# Swapping nanobody residues against a bacterial thermonuclease family protein

The nanobody covered a patch of this bacterial thermonuclease family protein where helices met neighbouring loops, with acidic side chains and accessible backbone lying among hydrophobic residues. All structures and binding effects here came from computer prediction, and none was measured in a lab.

Target: MSSTAPSNSENDLYTYKAKITSVYDGDTVTANVDLGFKTWAHGEKIRLYRINTPEVRGVERPQGLISRDWLREKLMDKEVLIRTVRDKKGKYGRYLAEIFLDGVNINEQLVEEGLAEYKEY

Starting nanobody: QVKLEESGGGLVQAGRSLRLSCAASEHVSGNYFMGWFRQAPGKERESVAVINLNTGSTSYADSVKGRFTISRDNAKKTLYLQMNSLKPEDTAVYYCAALGVFLRGGTSWGQGTQVTVSS

Folding the sequences together gives this model.
């Protein structure tokens, strides 16, 4: 048998089912994350990886609300797949992640719709 | 390079209405928002009303909600701002803009049109 063991790629190891429970702005959500083995992490803050959306406060608020409301309509109360980056919280207490709904990468869809830009590092 | 030209500004009594127009020289391909922004003396330029060109969604600053309406006529390449129930606090230079997602150096701005609301 020449097949390899099941993949241990970073993407496979750090992909979880989750349910989106709130959307703060166009790039920040809260989710209940299914860790497997009947274990959940509730109320986890997720920052959408590699993108940025306008602020929902201050002079950008009208633009920020458009991005936020699109994301709310798309994701609120939906079951998604979350693929985390390095499976760690950053210094702001949020996981960096890509979110997939029905196979579509939502981080990328936000950029395609003109609601977010790719973040420069 | 899109060129934006505002018109419709002027002096108006409080409580009255005014309609601003912004003619675009060409389609605003590559930009995701158009909008109206304003700047009063000594204040930062602020978003008044915006429309996302892909989704058609609109949004307003809290201070103008229910009084101002943004709309666009794609055939005429014209952006409008209907301003009702004007207040002296609405006095500012109003700018039309075409931008990506954020306000930054790549934003296309019109020259501005003065709106003055007398009490």
């Amino acid at each position: 048998m020449s097949s390899t063991a099941p993949s241990n790629s970073e993407n496979d190891l750090y992909t979880y089912k989750a349910k989106i429970t709130s959307v703060y702005d166009g790039d920040t959500v809260t989710a209940n994350v299914d860790l497997g083995f009947k274990t959940w992490a509730h109320g986890e803050k997720i920052r959408l990886y590699r993108i940025n959306t306008p602020e929902v406060r201050g002079v950008e608020r009208p633009q920020g609300l458009i991005s936020r409301d699109w994301l709310r309509e798309k994701l609120m109360d939906k079951e998604v797949l979350i693929r985390t980056v390095r499976d760690k919280k950053g210094k702001y207490g949020r996981y960096l992640a890509e979110i997939f709904l029905d196979g579509v990468n939502i981080n990328e869809q936000l950029v395609e719709e003109g609601l977010a830009e790719y973040k420069e590092y | 390079q899109v060129k934006l030209e505002e018109s419709g500004g002027g002096l108006v009594q409080a409580g009255r209405s005014l309609r601003l127009s912004c003619a675009a020289s060409e389609h605003v391909s590559g930009n995701y928002f158009m909008g109206w922004f304003r700047q009063a003396p000594g204040k930062e330029r602020e978003s008044v009303a915006v429309i996302n060109l892909n989704t058609g969604s609109t949004s307003y600053a809290d201070s103008v909600k229910g009084r101002f309406t943004i709309s666009r006529d794609n055939a005429k390449k014209t952006l409008y701002l209907q301003m009702n129930s004007l207040k002296p606090e609405d006095t500012a230079v109003y700018y039309c803009a075409a931008l990506g997602v954020f306000l930054r150096g790549g934003t296309s701005w019109g020259q501005g049109t003065q709106v003055t609301v007398s009490s």

Numbering runs sequentially along each chain and follows no antibody scheme. Each mutant was built on the running best and compared with it.

## N to F at position 54

This CDR2 swap was expected to weaken the complex, and it was dropped. The binder's N54 had hydrogen-bonded to the backbone of target E113. Phenylalanine still touched E113, but its ring could not supply that bond, which probably explained the setback.

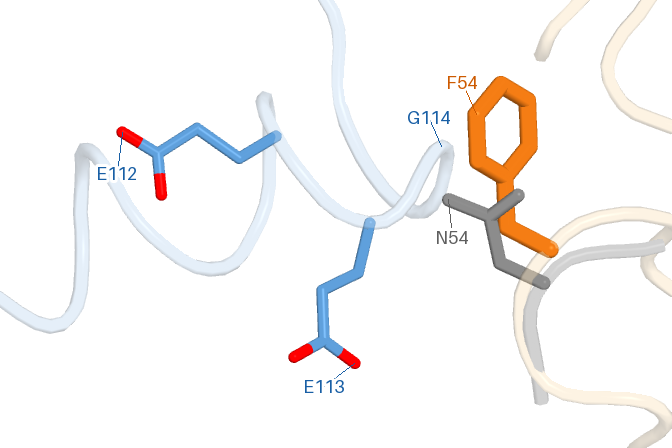
N to F at position 54 near target E112, E113 and G114, with the old side chain gray, the new one orange and target residues blue. These views use one predicted model apiece and draw its polar contacts as dashes; some don't hold up in repeat predictions, and the text doesn't count them.

## T to I at position 55

The predicted interaction benefited from isoleucine here, making this mutant the running best. In CDR2, threonine had only grazed target W70 and E113, whereas isoleucine rested against both and reached L115. A larger, nonpolar side chain plausibly suited the tryptophan and leucine better.

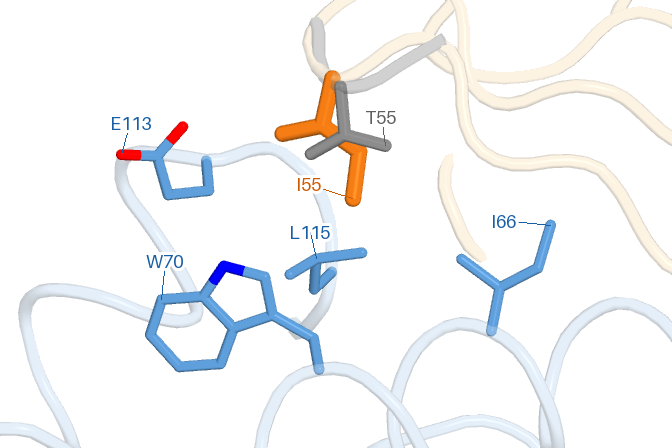
T to I at position 55, with target I66, W70, E113 and L115.

## N to D at position 54

The D54 mutant was predicted to bind worse and was discarded. In the running best, asparagine hydrogen-bonded to both the backbone and side chain of target E113. Aspartate kept the contact without the bonds, likely because it lacked a donor and set negative charge beside a glutamate.

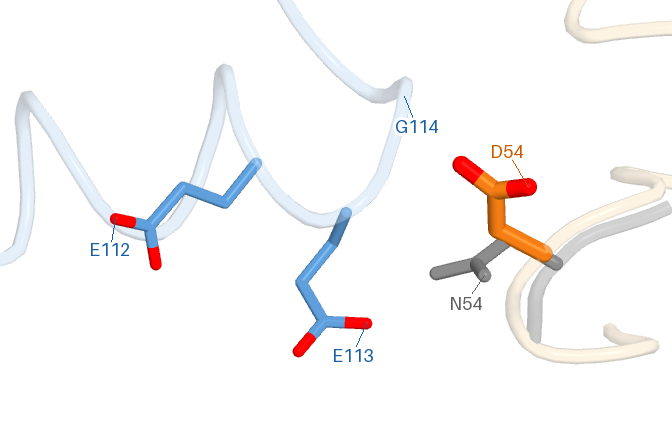
N to D at position 54, with target E112, E113 and G114.

## F to L at position 102 and L to F at position 103

Under these CDR3 swaps, the modelled interface became stronger, and both were kept. Binder L102 covered the same target residues as phenylalanine had: N52, T53, P54 and E117. Binder F103 lay against target V59 and E60, with a backbone hydrogen bond to E60, where leucine had merely brushed Q63. The gain came despite binder R104 losing its salt bridge to target E117, and neither swap could be credited alone.

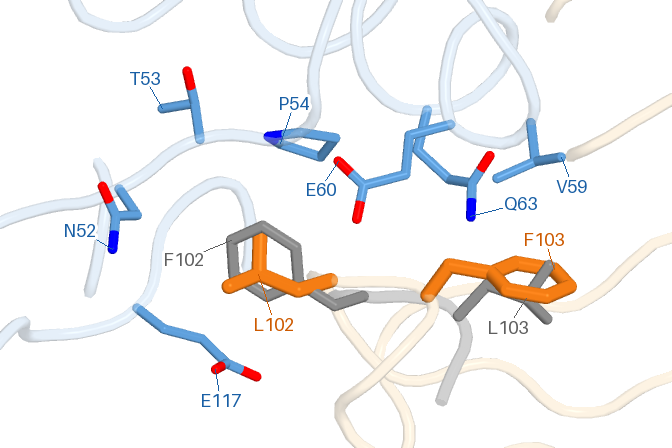
F to L at position 102 and L to F at position 103, with target N52, T53, P54, V59, E60, Q63 and E117.

## F to P at position 33

Proline at this CDR1 position was expected to weaken the complex severely, and it was dropped. Binder F33 had leaned on target Q63 and I66, while the mutant could not be placed reliably on the target. Losing the ring, distorting the backbone or both may have been responsible.

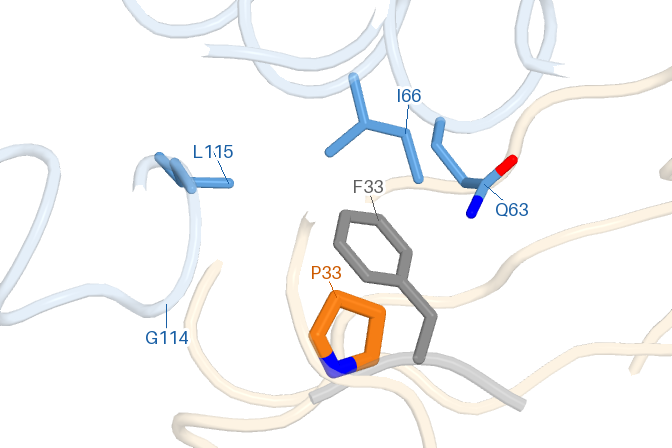
F to P at position 33, with target Q63, I66, G114 and L115.

## N to Y at position 31, N to R at position 54, L to F at position 99 and G to R at position 100

The predicted interaction benefited from this combination, which became the running best. Binder R54 formed a salt bridge with target E113 and hydrogen-bonded to the backbone of E112, a sensible match for an acidic patch. In CDR3, F99 sat against target Q63, which leucine had only skimmed, while R100 brushed E117 where glycine had brushed Q63. CDR1 position 31 made no lasting contact before or after. The individual contributions could not be separated.

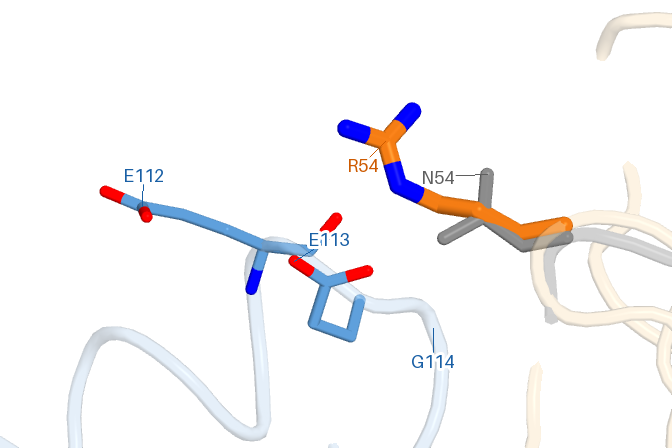
N to R at position 54, with target E112, E113 and G114.

## R to N at position 54 and R to Y at position 100

This double mutant was predicted to bind worse and was set aside. Binder N54 recovered its hydrogen bonds to target E113 but gave up arginine's salt bridge and its reach to E112. Y100, like arginine, scarcely met target E117. Position 54 looked the likelier cause, although both swaps removed positive charge near glutamates.

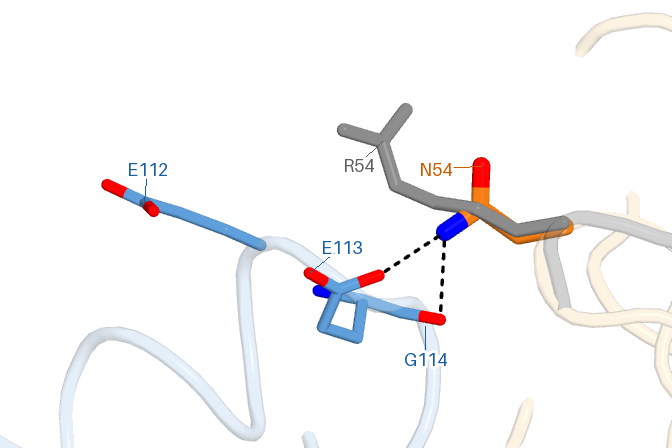
R to N at position 54, with target E112, E113 and G114.

## S to E at position 59, F to N at position 99, L to Y at position 102 and F to L at position 103

Under these swaps, the modelled interface became much weaker, and none was kept. In CDR2, E59 traded serine's hydrogen bond to the backbone of target P62 for a salt bridge with R61. Binder N99 lost touch with target Q63. Binder Y102 left target T53 and E117 for a site including Q63, I66 and S67, while L103 sat by target P54 and A116 instead of V59 and E60. CDR3 had apparently settled into a less favorable arrangement.

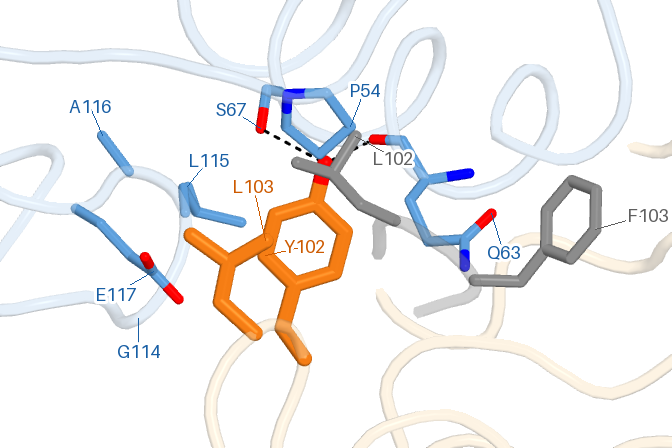
L to Y at position 102 and F to L at position 103, with the old binder laid onto the new pose near target P54, Q63, S67, G114, L115, A116 and E117.

## N to M at position 52

This CDR2 swap was expected to weaken the complex, so asparagine stayed. Methionine reached target W70 and L115 but forfeited asparagine's hydrogen bond to the G114 backbone, and binder R54 let go of target E112. Added hydrophobic contact apparently could not replace that polar anchoring.

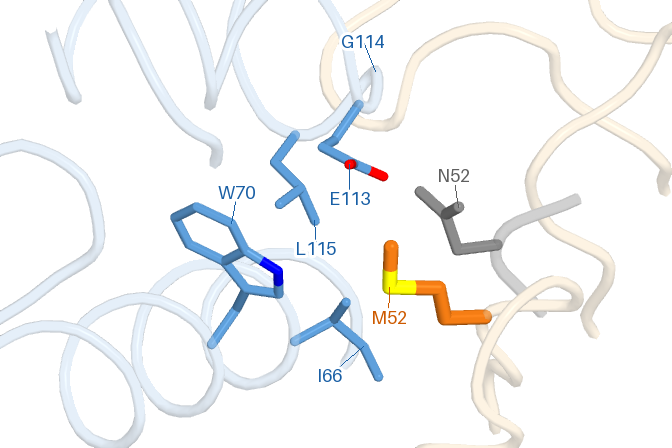
N to M at position 52, with target I66, W70, E113, G114 and L115.

## R to K at position 54

The predicted interaction was essentially unaffected by lysine, and arginine was retained. Lysine kept the hydrogen bond to the target E112 backbone and still touched E113, without the salt bridge. A long, positive donor therefore seemed to matter more than that particular bridge.

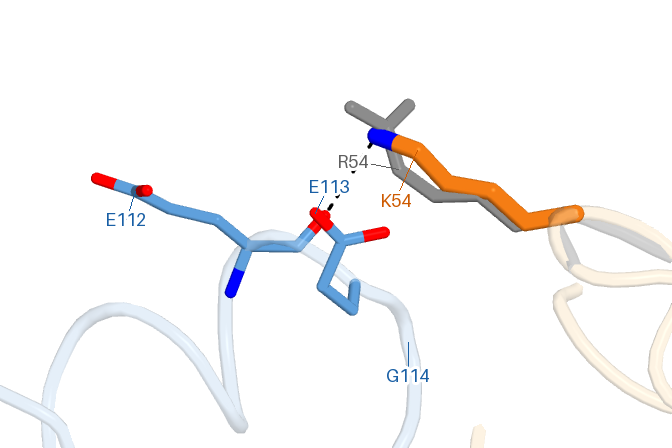
R to K at position 54, with target E112, E113 and G114.

## F to H at position 33, S to W at position 57, R to H at position 100 and L to F at position 102

This mutant was predicted to bind far worse and was discarded. Binder H33 kept target I66 but lost Q63, and W57 in CDR2 left I66 for D69 and W70. Binder H100 made no lasting contact, while F102 added target N52 and E60 but lacked leucine's backbone bond to E117. Binder N52 also lost its bond to target G114. Bulky tryptophan may have displaced CDR2, though no single swap could be blamed.

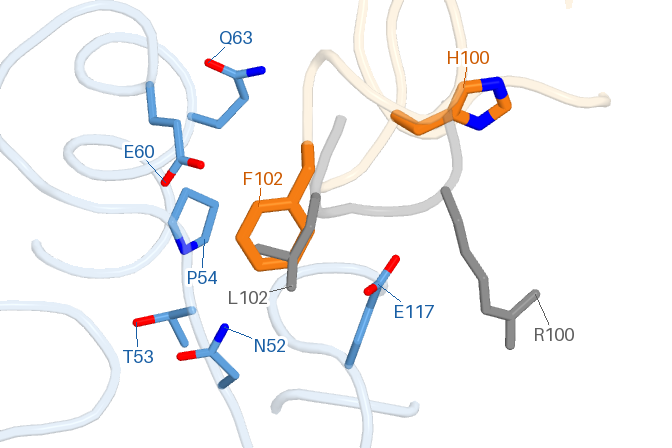
L to F at position 102 and R to H at position 100, with target N52, T53, P54, E60, Q63 and E117.

## S to F at position 59

With phenylalanine here, the modelled interface became neither stronger nor weaker, so serine stayed. The ring kept serine's contacts with target P62 and I66 and added L65. That perhaps offset losing the hydrogen bond to the P62 backbone and the contacts of binder framework residue S47.

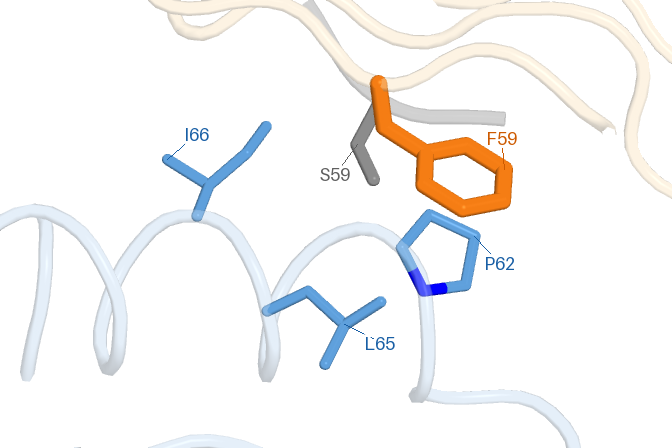
S to F at position 59, with target P62, L65 and I66.

## V to I at position 50

This CDR2 swap was expected to weaken the complex, and it was dropped. Isoleucine kept valine's contacts with target P62 and Q63 and added I66, while binder S47 lost its hold. Crowding was possible, but S47 had also let go in the previous mutant without a net cost, so the contacts left the result unexplained.

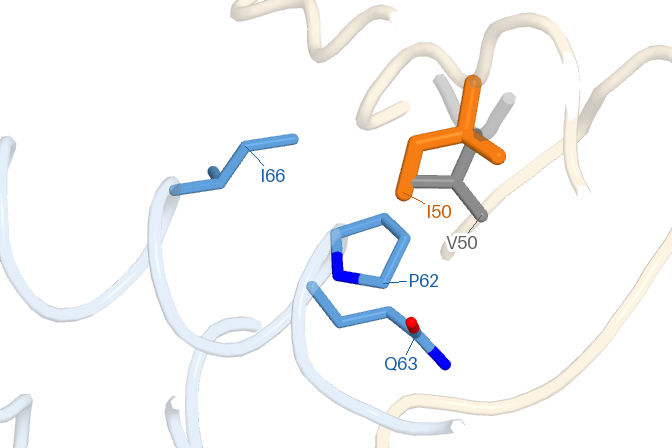
V to I at position 50, with target P62, Q63 and I66.

## F to L at position 103

The predicted interaction benefited from restoring leucine, and this mutant became the running best. Like phenylalanine, it touched target V59 and E60, and it regained a backbone hydrogen bond to E60. Binder framework residue F37 now reached target V59 too. The smaller side chain may have allowed a closer fit in this background.

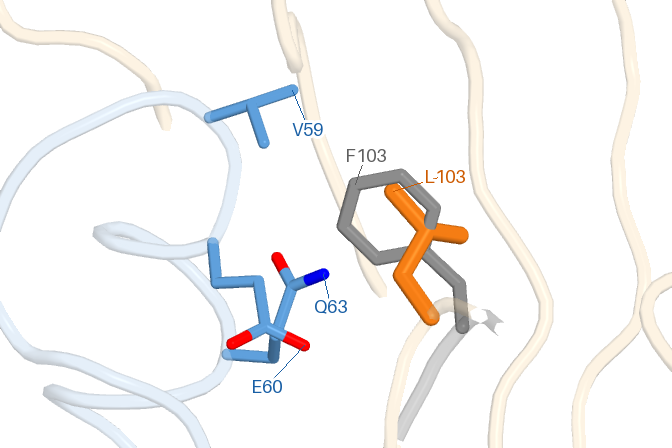
F to L at position 103, with target V59, E60 and Q63.

## R to N at position 54, F to L at position 99, L to F at position 102 and R to Y at position 104

This mutant was predicted to bind worse and was set aside. Binder N54 and Y104 gave up salt bridges to target E113 and E117 respectively. Binder F102 lacked leucine's backbone bond to E117, while L99 still met target Q63. Poorer charge matching was a plausible cause, though it was not isolated.

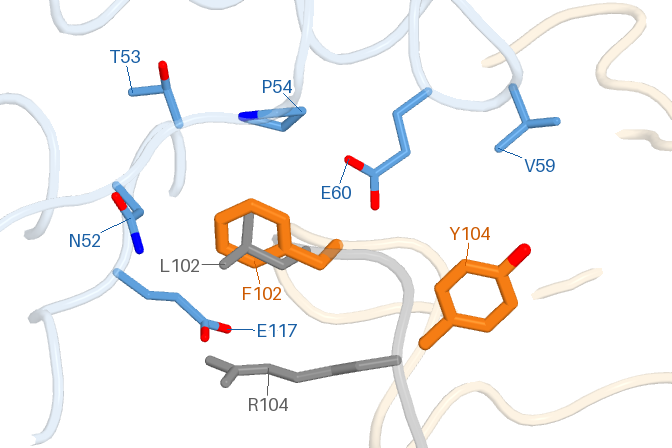
L to F at position 102 and R to Y at position 104, with target N52, T53, P54, V59, E60 and E117.

## F to N at position 99

With asparagine here, the modelled interface stayed about as strong, and phenylalanine was retained. The contact with target Q63 disappeared, suggesting that it contributed little. Since neither N99 nor L103 hurt as a single swap, binder E59 and Y102 became the likelier suspects in the earlier mutant containing all four.

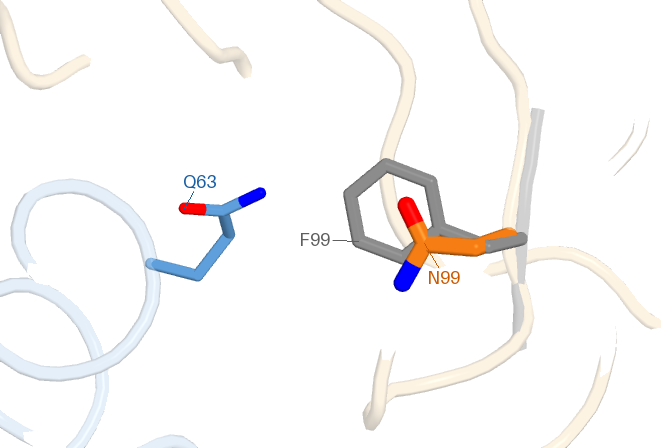
F to N at position 99, with target Q63.

## The overall best and what this target wants

The overall best came from restoring L103. It differed from the start by Y31, R54, I55, F99, R100 and L102, and it was predicted to bind far better, in a confidently modelled pose.

Final nanobody: QVKLEESGGGLVQAGRSLRLSCAASEHVSGYYFMGWFRQAPGKERESVAVINLRIGSTSYADSVKGRFTISRDNAKKTLYLQMNSLKPEDTAVYYCAAFRVLLRGGTSWGQGTQVTVSS

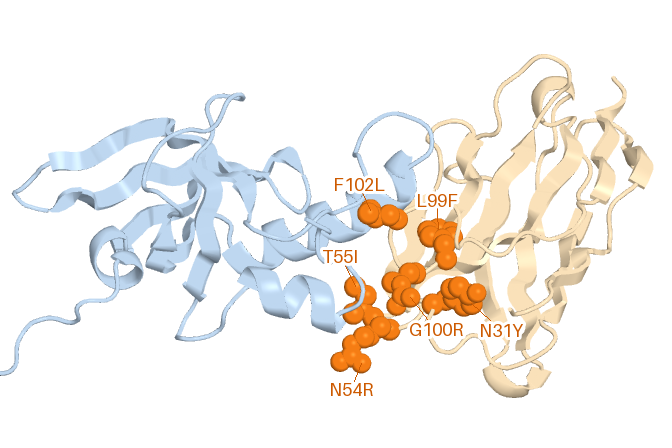
The whole final complex, with the target pale blue, the binder pale orange and side chains that differ from the start as orange spheres.

In CDR2, the predictions favored asparagine at position 52 for the target G114 backbone, arginine or lysine at 54 beside target E112 and E113, and hydrophobic isoleucine at 55 against target L115. Binder F33 and the compact V50 covered the target helix around P62, Q63 and I66.

In CDR3, the favored design laid aliphatic V101, L102 and L103 across target P54, V59, E60 and E117, with backbone hydrogen bonds to the glutamates. Binder R100 and R104 added positive charge near target E117, although these arginines and L102 were never tested singly. Binder position 99 tolerated asparagine, and 59 tolerated phenylalanine.

The predictions argued against proline at binder position 33, isoleucine at 50, methionine at 52, and aspartate or phenylalanine at 54. Extra bulk seemed worthwhile only where it reached a suitable surface and spared the hydrogen bonds to the target's backbone.